Our target is a BON domain-containing protein from Armatimonadota, and the sequence we use may be just one domain of it. The site is a helical stretch and the loop that follows, together with a second loop further along the chain. The binder is a nanobody of 112 residues. Every structure and every effect on binding you will meet here is computed rather than measured.

Here is the target: MVDQKDVRGLRTARTEMSKRGIDIARSDLQLRHGVLMVRGVIVPMPGSNISDVKIEMDHIARLLRQKPEIREVILDCKYQ

And here is the starting nanobody: EVQLVESGGGLVQAGGSLRLSCVASGITDGLFYMAWYRQPPGNERDWVATILGGNIYYADSVKGRFTVSRDNAKNTLYLQMNSLEPEDTATYYCWDQLRIIWGQGTLVTVSS

Predicted complex (target, then binder):
Amino acid sequence: MVDQKDVRGLRTARTEMSKRGIDIARSDLQLRHGVLMVRGVIVPMPGSNISDVKIEMDHIARLLRQKPEIREVILDCKYQ
Amino acid sequence: EVQLVESGGGLVQAGGSLRLSCVASGITDGLFYMAWYRQPPGNERDWVATILGGNIYYADSVKGRFTVSRDNAKNTLYLQMNSLEPEDTATYYCWDQLRIIWGQGTLVTVSS
Repeated sequence: MVDQKDVRGLRTARTEMSKRGIDIARSDLQLRHGVLMVRGVIVPMPGSNISDVKIEMDHIARLLRQKPEIREVILDCKYQ
Repeated sequence: EVQLVESGGGLVQAGGSLRLSCVASGITDGLFYMAWYRQPPGNERDWVATILGGNIYYADSVKGRFTVSRDNAKNTLYLQMNSLEPEDTATYYCWDQLRIIWGQGTLVTVSS
């Protein structure tokens, strides 16, 4: 059975990353019991105007920790 | 379940035009974080255009020739391709970032 709170949290995470111009195609996002694990490769979406994707992802992580479905965010990813 | 199906590809002479469609089924909240990519024969998948909310961005190689539009009521993303060149020959894919899905692709062949 899929935990619906985790499903909503993953959608929230993808939405916030997408709003900020993060390309998540090569990323690996897993959310379990409120802990979001971000692995894989994080890059700016082509055409976006991000100067430092790590700084932007750190901002996104702080915002995500404030959401009801996400209590912790672990960034274990590579930036390009 | 969400699916993306591209269509509108075919054989066209250089200088011609085609319009590609990407129909998304199972979507209720619109097509806001999407992209077009293409894969030339024997090559890697290349970026063509990105839709990021209200903004649309194009690769330099297609800027001024290709136009992206969307019809959220029909869950359809369009790629209008004008002034086609043989170098535009590729399988064209649409990508939905929110749902992490690719379409099956539609082949465009531009002959000289």

We number sequentially along each chain, without an antibody numbering scheme. The target's helix presents Arg11, Arg14, Thr15, Ser18 and Lys19, while its loops offer Ile22 to Arg26 and Met45 to Gly47. The nanobody's CDR1 meets the helix, CDR2 lies by the second loop, and CDR3 spans the helix and first loop. Each round makes substitutions in the template, meaning the best design so far.

## Round 1: Tyr33 and Thr50

We begin with tryptophan in place of Tyr33 and tyrosine in place of Thr50. Relative to the template, this variant is predicted to bind far worse. Tyr33, in CDR1, rests on the target's Ser18 and Lys19. Thr50, in CDR2, touches the target's Met45 and hydrogen-bonds to its Pro46 backbone. The variant has no reliable pose. Both side chains grow, so crowding is plausible, but we cannot blame either alone.

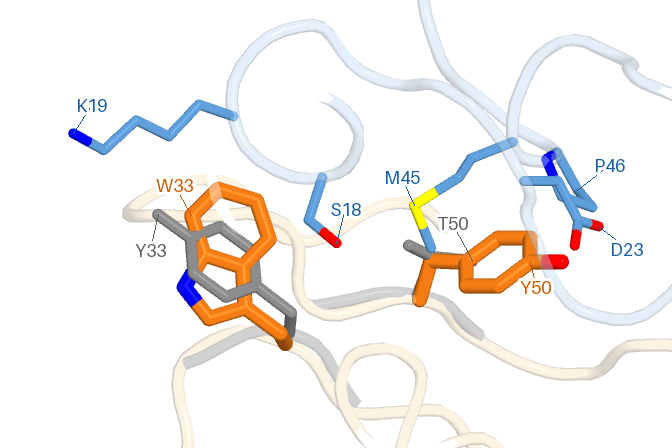
Tryptophan at 33 and tyrosine at 50, laid onto the template's pose near the target's Ser18, Lys19, Met45 and Pro46, with old side chains gray, new ones orange and target residues blue. Each close-up shows one of several predicted models, with close polar atoms joined by dashes; a bond that most other predictions lack is treated as absent in the text.

## Round 2: Tyr33 and Leu52

With lysine in place of Tyr33 and tyrosine in place of Leu52, the predicted interface is far poorer than the template's. Leu52, in CDR2, sits against the target's Gly21 and Met45, and the variant cannot be placed with confidence. Lysine could bring positive charge near the target's Lys19, or tyrosine could be too bulky.

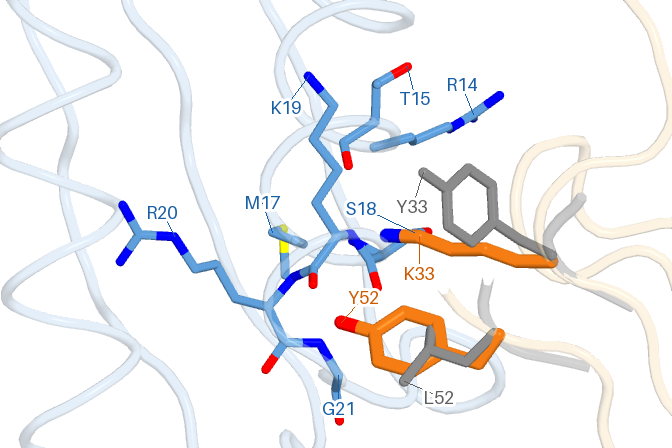
Lysine at 33 and tyrosine at 52, laid onto the template's pose near the target's Ser18, Lys19 and Gly21.

## Round 3: Tyr33

For this binder, phenylalanine in place of Tyr33 is expected to hinder binding, and the pose becomes uncertain. Only a hydroxyl is removed, so that polar tip may matter beside the target's Ser18 and Lys19. The template shows only packing here, however, so the contacts don't explain the loss.

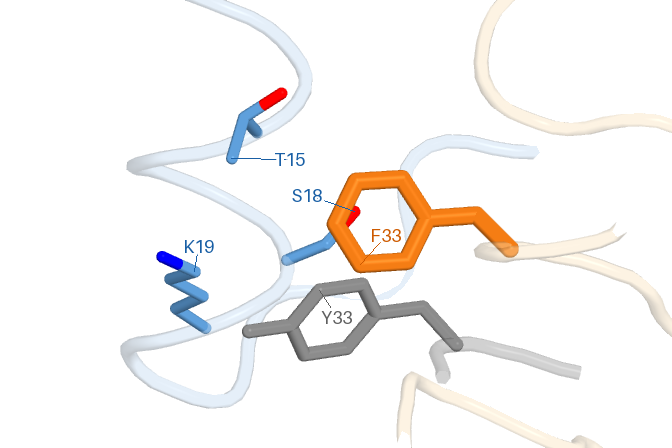
Phenylalanine in place of Tyr33, with the target's Thr15, Ser18 and Lys19.

## Round 4: Gln97

Moving to CDR3, tyrosine in place of Gln97 is predicted to bind far worse than the template. Look at what glutamine does: it hydrogen-bonds to the target's Ser18 and the backbone of Ile22 and Ile24, while nestling against Asp23, Ile24 and Met45. An amide both donates and accepts hydrogen bonds. A bulky ring probably cannot reproduce that arrangement, and no convincing pose emerges.

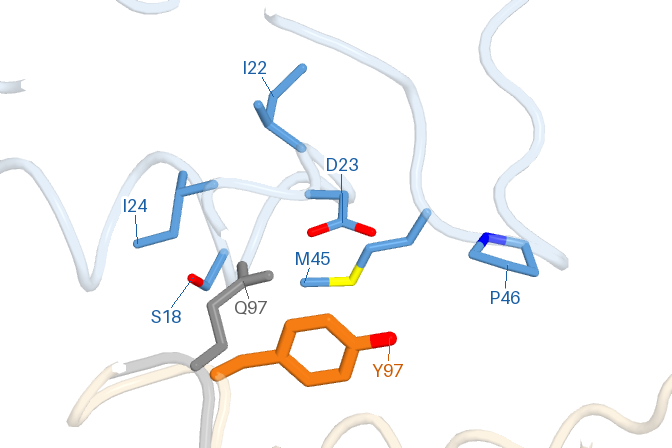
Tyrosine in place of Gln97, with the target's Ser18, Ile22, Asp23 and Ile24.

## Round 5: Ile100

Alanine in place of Ile100 gives a better predicted interface than the template's. This CDR3 isoleucine touches the target's Arg14 and Ile24, whereas alanine reaches only Arg14.

Elsewhere, the nanobody's framework Tyr37 gains a hydrogen bond to the target's Asp23 and a contact with Ala25, and the nanobody's Trp95 reaches the target's Ile24. Meanwhile, its Tyr33 leaves the target's Lys19, its Trp47 leaves Gly47, and its Thr50 loses the bond to Pro46. The smaller side chain seems to let the binder settle toward the first loop. We carry Ala100 forward.

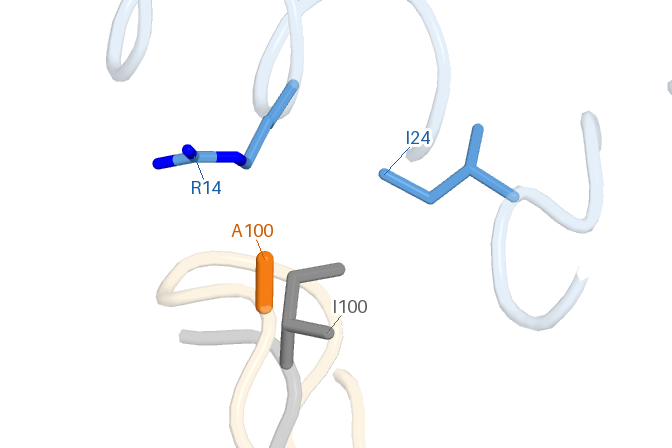
Alanine in place of Ile100, with the target's Arg14 and Ile24.

## Round 6: Gln97

Leucine in place of Gln97 is expected to hinder binding severely, and it leaves no dependable pose. Leucine is similar in size but cannot make glutamine's side-chain hydrogen bonds, so the links to the target's Ser18, Ile22 and Ile24 are at stake. Taken with the tyrosine result, this suggests that the amide itself matters.

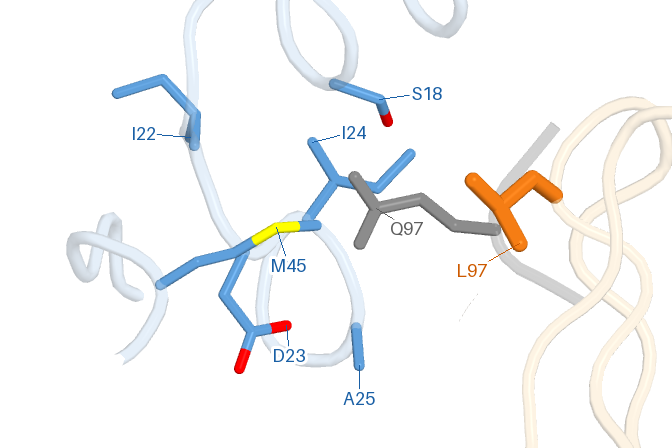
Leucine in place of Gln97, with the target's Ser18, Ile22 and Ile24.

## Round 7: Leu98 and Ala100

With aspartate in place of Leu98 and phenylalanine in place of Ala100, we predict far worse binding than the template's. Leu98, in CDR3, leans on the target's Thr15 and makes a backbone hydrogen bond to Arg14, which Ala100 also touches. The variant has no trustworthy pose. The new charge, the added bulk or both could be responsible.

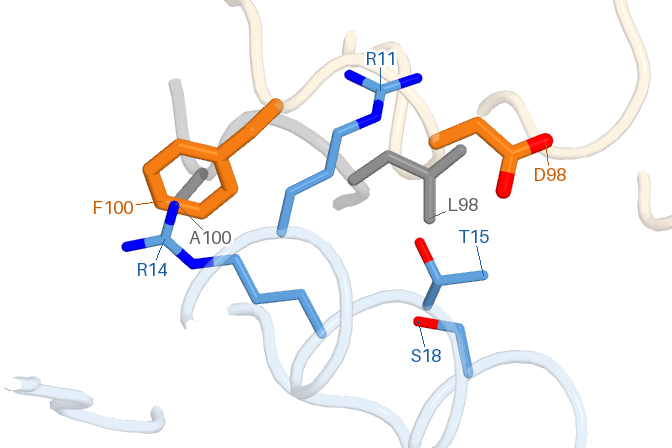
Aspartate at 98 and phenylalanine at 100, with the target's Arg11, Arg14, Thr15 and Ser18.

## Round 8: Trp95

Lysine in place of Trp95 makes the modelled interface far worse, with no clear pose. Tryptophan, at the base of CDR3, covers the target's Ile24 and Ala25. That nonpolar patch presumably suits a broad ring better than a flexible, charged chain.

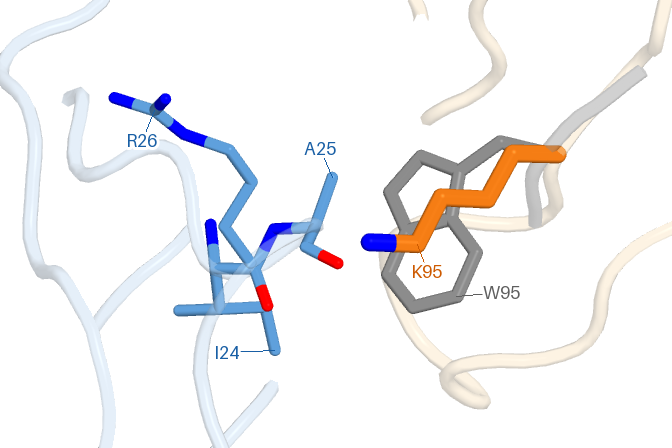
Lysine in place of Trp95, laid onto the template's pose by the target's Ile24, Ala25 and Arg26.

## Round 9: Leu52

Glutamine in place of Leu52 is predicted to be roughly neutral for binding. Both side chains lie against the target's Met45, so this contact apparently tolerates a polar residue of similar size. The template keeps leucine.

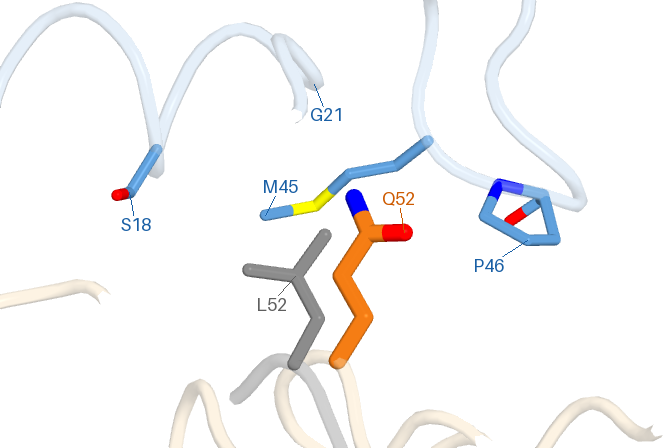
Glutamine in place of Leu52, with the target's Gly21, Met45 and Pro46.

## Round 10: Tyr57

With serine in place of Tyr57, the design is expected to bind about as well as the template. This CDR2 tyrosine lies across the target's Pro46 and Gly47. Serine instead hydrogen-bonds to the Pro46 backbone, and the nanobody's Tyr33 picks up the target's Met45. The gains may simply offset the lost packing, and tyrosine stays.

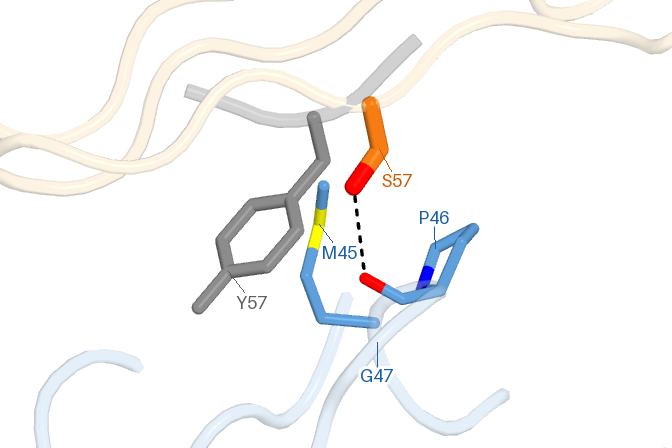
Serine in place of Tyr57, with the target's Met45, Pro46 and Gly47.

## Round 11: Leu98

Asparagine in place of Leu98 improves the predicted interface. The backbone hydrogen bond to the target's Arg14 remains, while packing on Thr15 gives way to a hydrogen bond with Ser18. The nanobody's Tyr33 and Tyr57 also gain contact with the target's Met45. A small, neutral amide seems well matched to this polar face of the helix, and Asn98 joins the template.

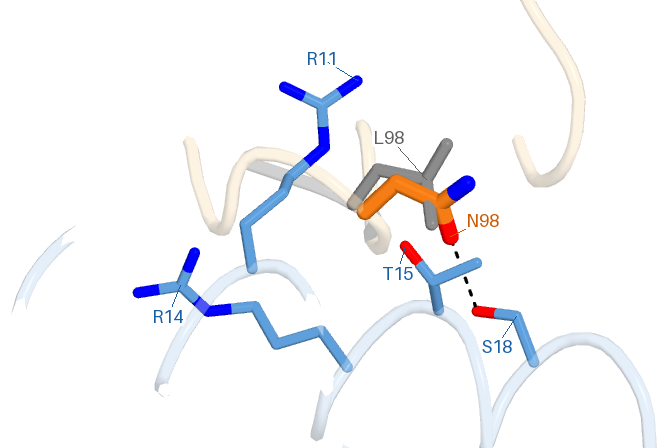
Asparagine in place of Leu98, with the target's Arg14, Thr15 and Ser18.

## Round 12: Asn98

Aspartate in place of Asn98 is predicted to hinder binding greatly. Asparagine holds the target's Arg14 and Ser18, but with aspartate no credible pose is found. The shape hardly changes, so the likely cause is the new charge or the loss of a hydrogen-bond donor. Notice that nearby target arginines don't guarantee a welcome for an acid.

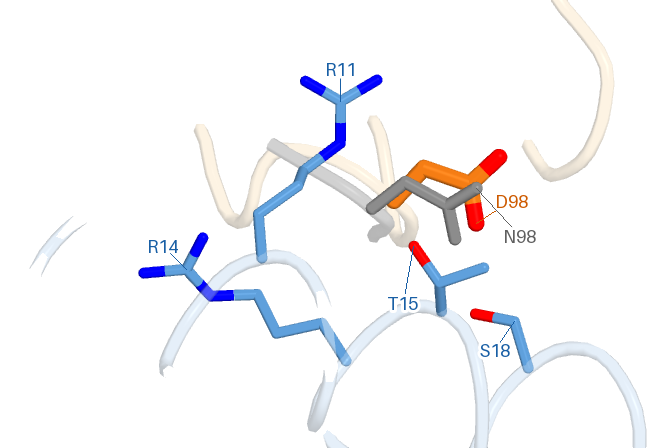
Aspartate in place of Asn98, laid onto the template's pose by the target's Arg11, Arg14 and Ser18.

## Round 13: Tyr33 and Leu52

With methionine in place of Tyr33 and phenylalanine in place of Leu52, binding is expected to be far weaker than the template's. Yet position 33 still touches the target's Ser18 and Met45, and position 52 still touches Met45. Only the contact between the nanobody's Tyr57 and that methionine disappears, which hardly explains so large a drop.

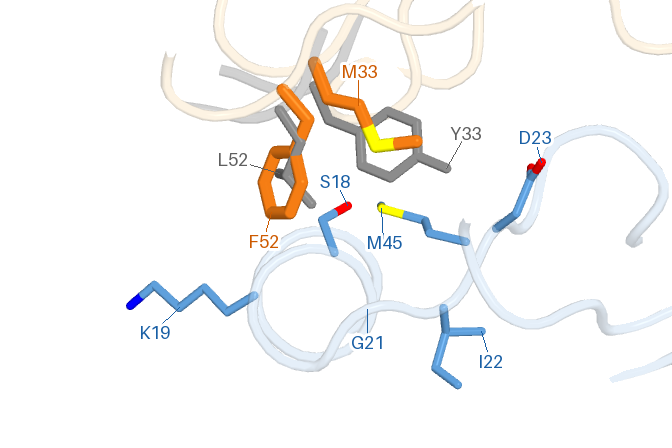
Methionine at 33 and phenylalanine at 52, with the target's Ser18, Lys19 and Met45.

## Round 14: Arg99 and Ala100

Asparagine in place of Arg99 and glycine in place of Ala100 together give a better modelled interface. Arg99, in CDR3, puts a positive charge close to the target's Arg11, and asparagine turns that encounter into a hydrogen bond. Glycine only grazes the target's Arg14, and the nanobody's Asn98 loses its backbone bond to that residue. Relief of repulsion is an attractive explanation, though we cannot separate the two substitutions. Both go into the template.

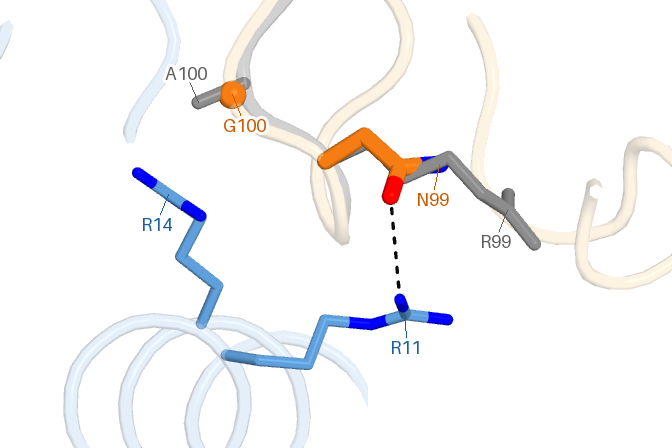
Asparagine at 99 and glycine at 100, with the target's Arg11 and Arg14.

## Round 15: Asp29

Asparagine in place of Asp29 is predicted to hinder binding. This CDR1 aspartate forms a salt bridge with the target's Arg11, while asparagine merely rests against it. With the size almost unchanged, the negative charge appears to be what counts.

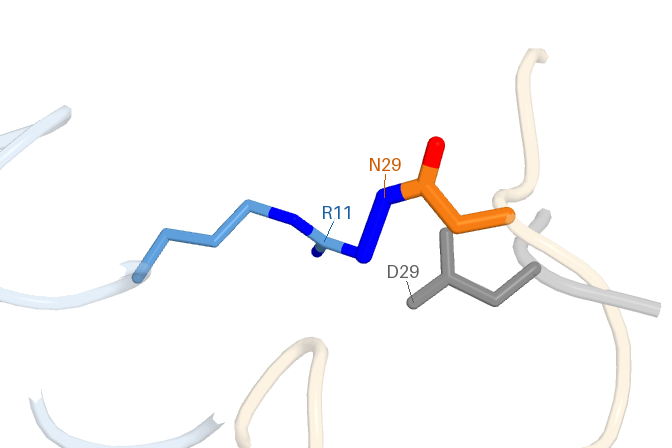
Asparagine in place of Asp29, with the target's Arg11.

## Round 16: Asp29 and Asn98

With glutamate in place of Asp29 and tyrosine in place of Asn98, we predict far worse binding than the template's. Glutamate keeps the charge but makes no stable contact, so the salt bridge is gone. Tyrosine gives up the hydrogen bond to the target's Ser18, lying against Arg11 and bonding to Arg14 through the backbone. Either loss could contribute.

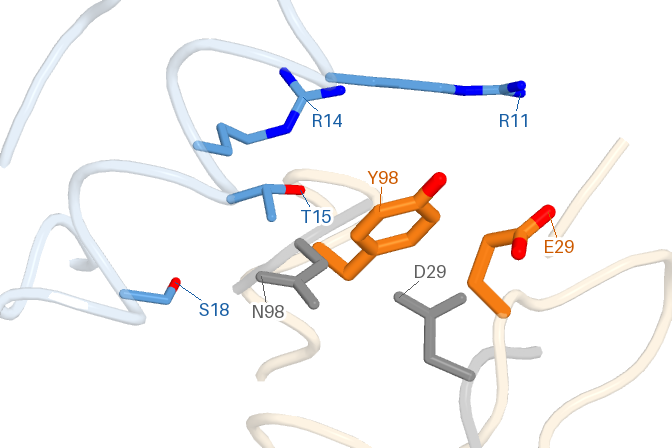
Glutamate at 29 and tyrosine at 98, with the target's Arg11, Arg14 and Ser18.

## Round 17: Tyr57

Leucine in place of Tyr57 yields a poorer predicted interface than the template's. Contact shifts from the target's Pro46 and Gly47 to Met45. Serine, which was tolerated earlier, still held Pro46, so engaging that part of the loop may matter more than size. Tyrosine stays.

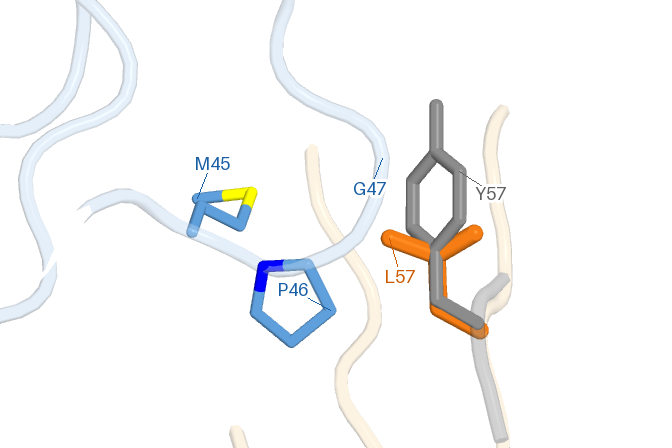
Leucine in place of Tyr57, with the target's Met45, Pro46 and Gly47.

## What the target wants

The best design comes from round 14 and differs from the start by Asn98, Asn99 and Gly100. It is predicted to bind far better than the starting nanobody, with moderate confidence in the modelled interface.

Here is its sequence: EVQLVESGGGLVQAGGSLRLSCVASGITDGLFYMAWYRQPPGNERDWVATILGGNIYYADSVKGRFTVSRDNAKNTLYLQMNSLEPEDTATYYCWDQNNGIWGQGTLVTVSS

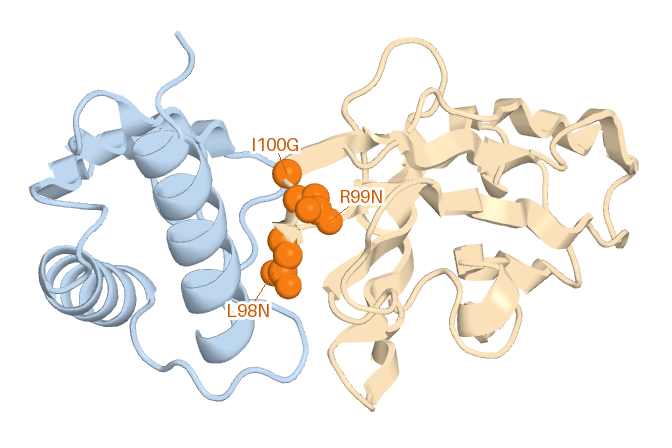
The whole final complex, with the target pale blue, the nanobody pale orange and the side chains that differ from the start as orange spheres.

Along the target's helix, the predictions favor specific polar partners. The target's Arg11 pairs with the nanobody's Asp29 and Asn99, and its Ser18 with the nanobody's Gln97 and Asn98, with Tyr33 alongside. Gln97 also ties the helix to the backbone of the first loop.

On the loops, they favor aromatic cover. The nanobody's Trp95, Tyr37 and Trp102 meet the target's Ile24 and Ala25 patch, with Tyr37 also bonding to Asp23. At the second loop, the nanobody's Trp47 and Tyr57 rest on the target's Pro46. Serine can serve at 57, and leucine or glutamine at 52.

The predictions also favor a small residue at binder position 100. They argue against an acid at 98, lysine at 95, removing the charge at 29 and replacing Tyr33 or Gln97, and probably against a positive charge facing the target's Arg11.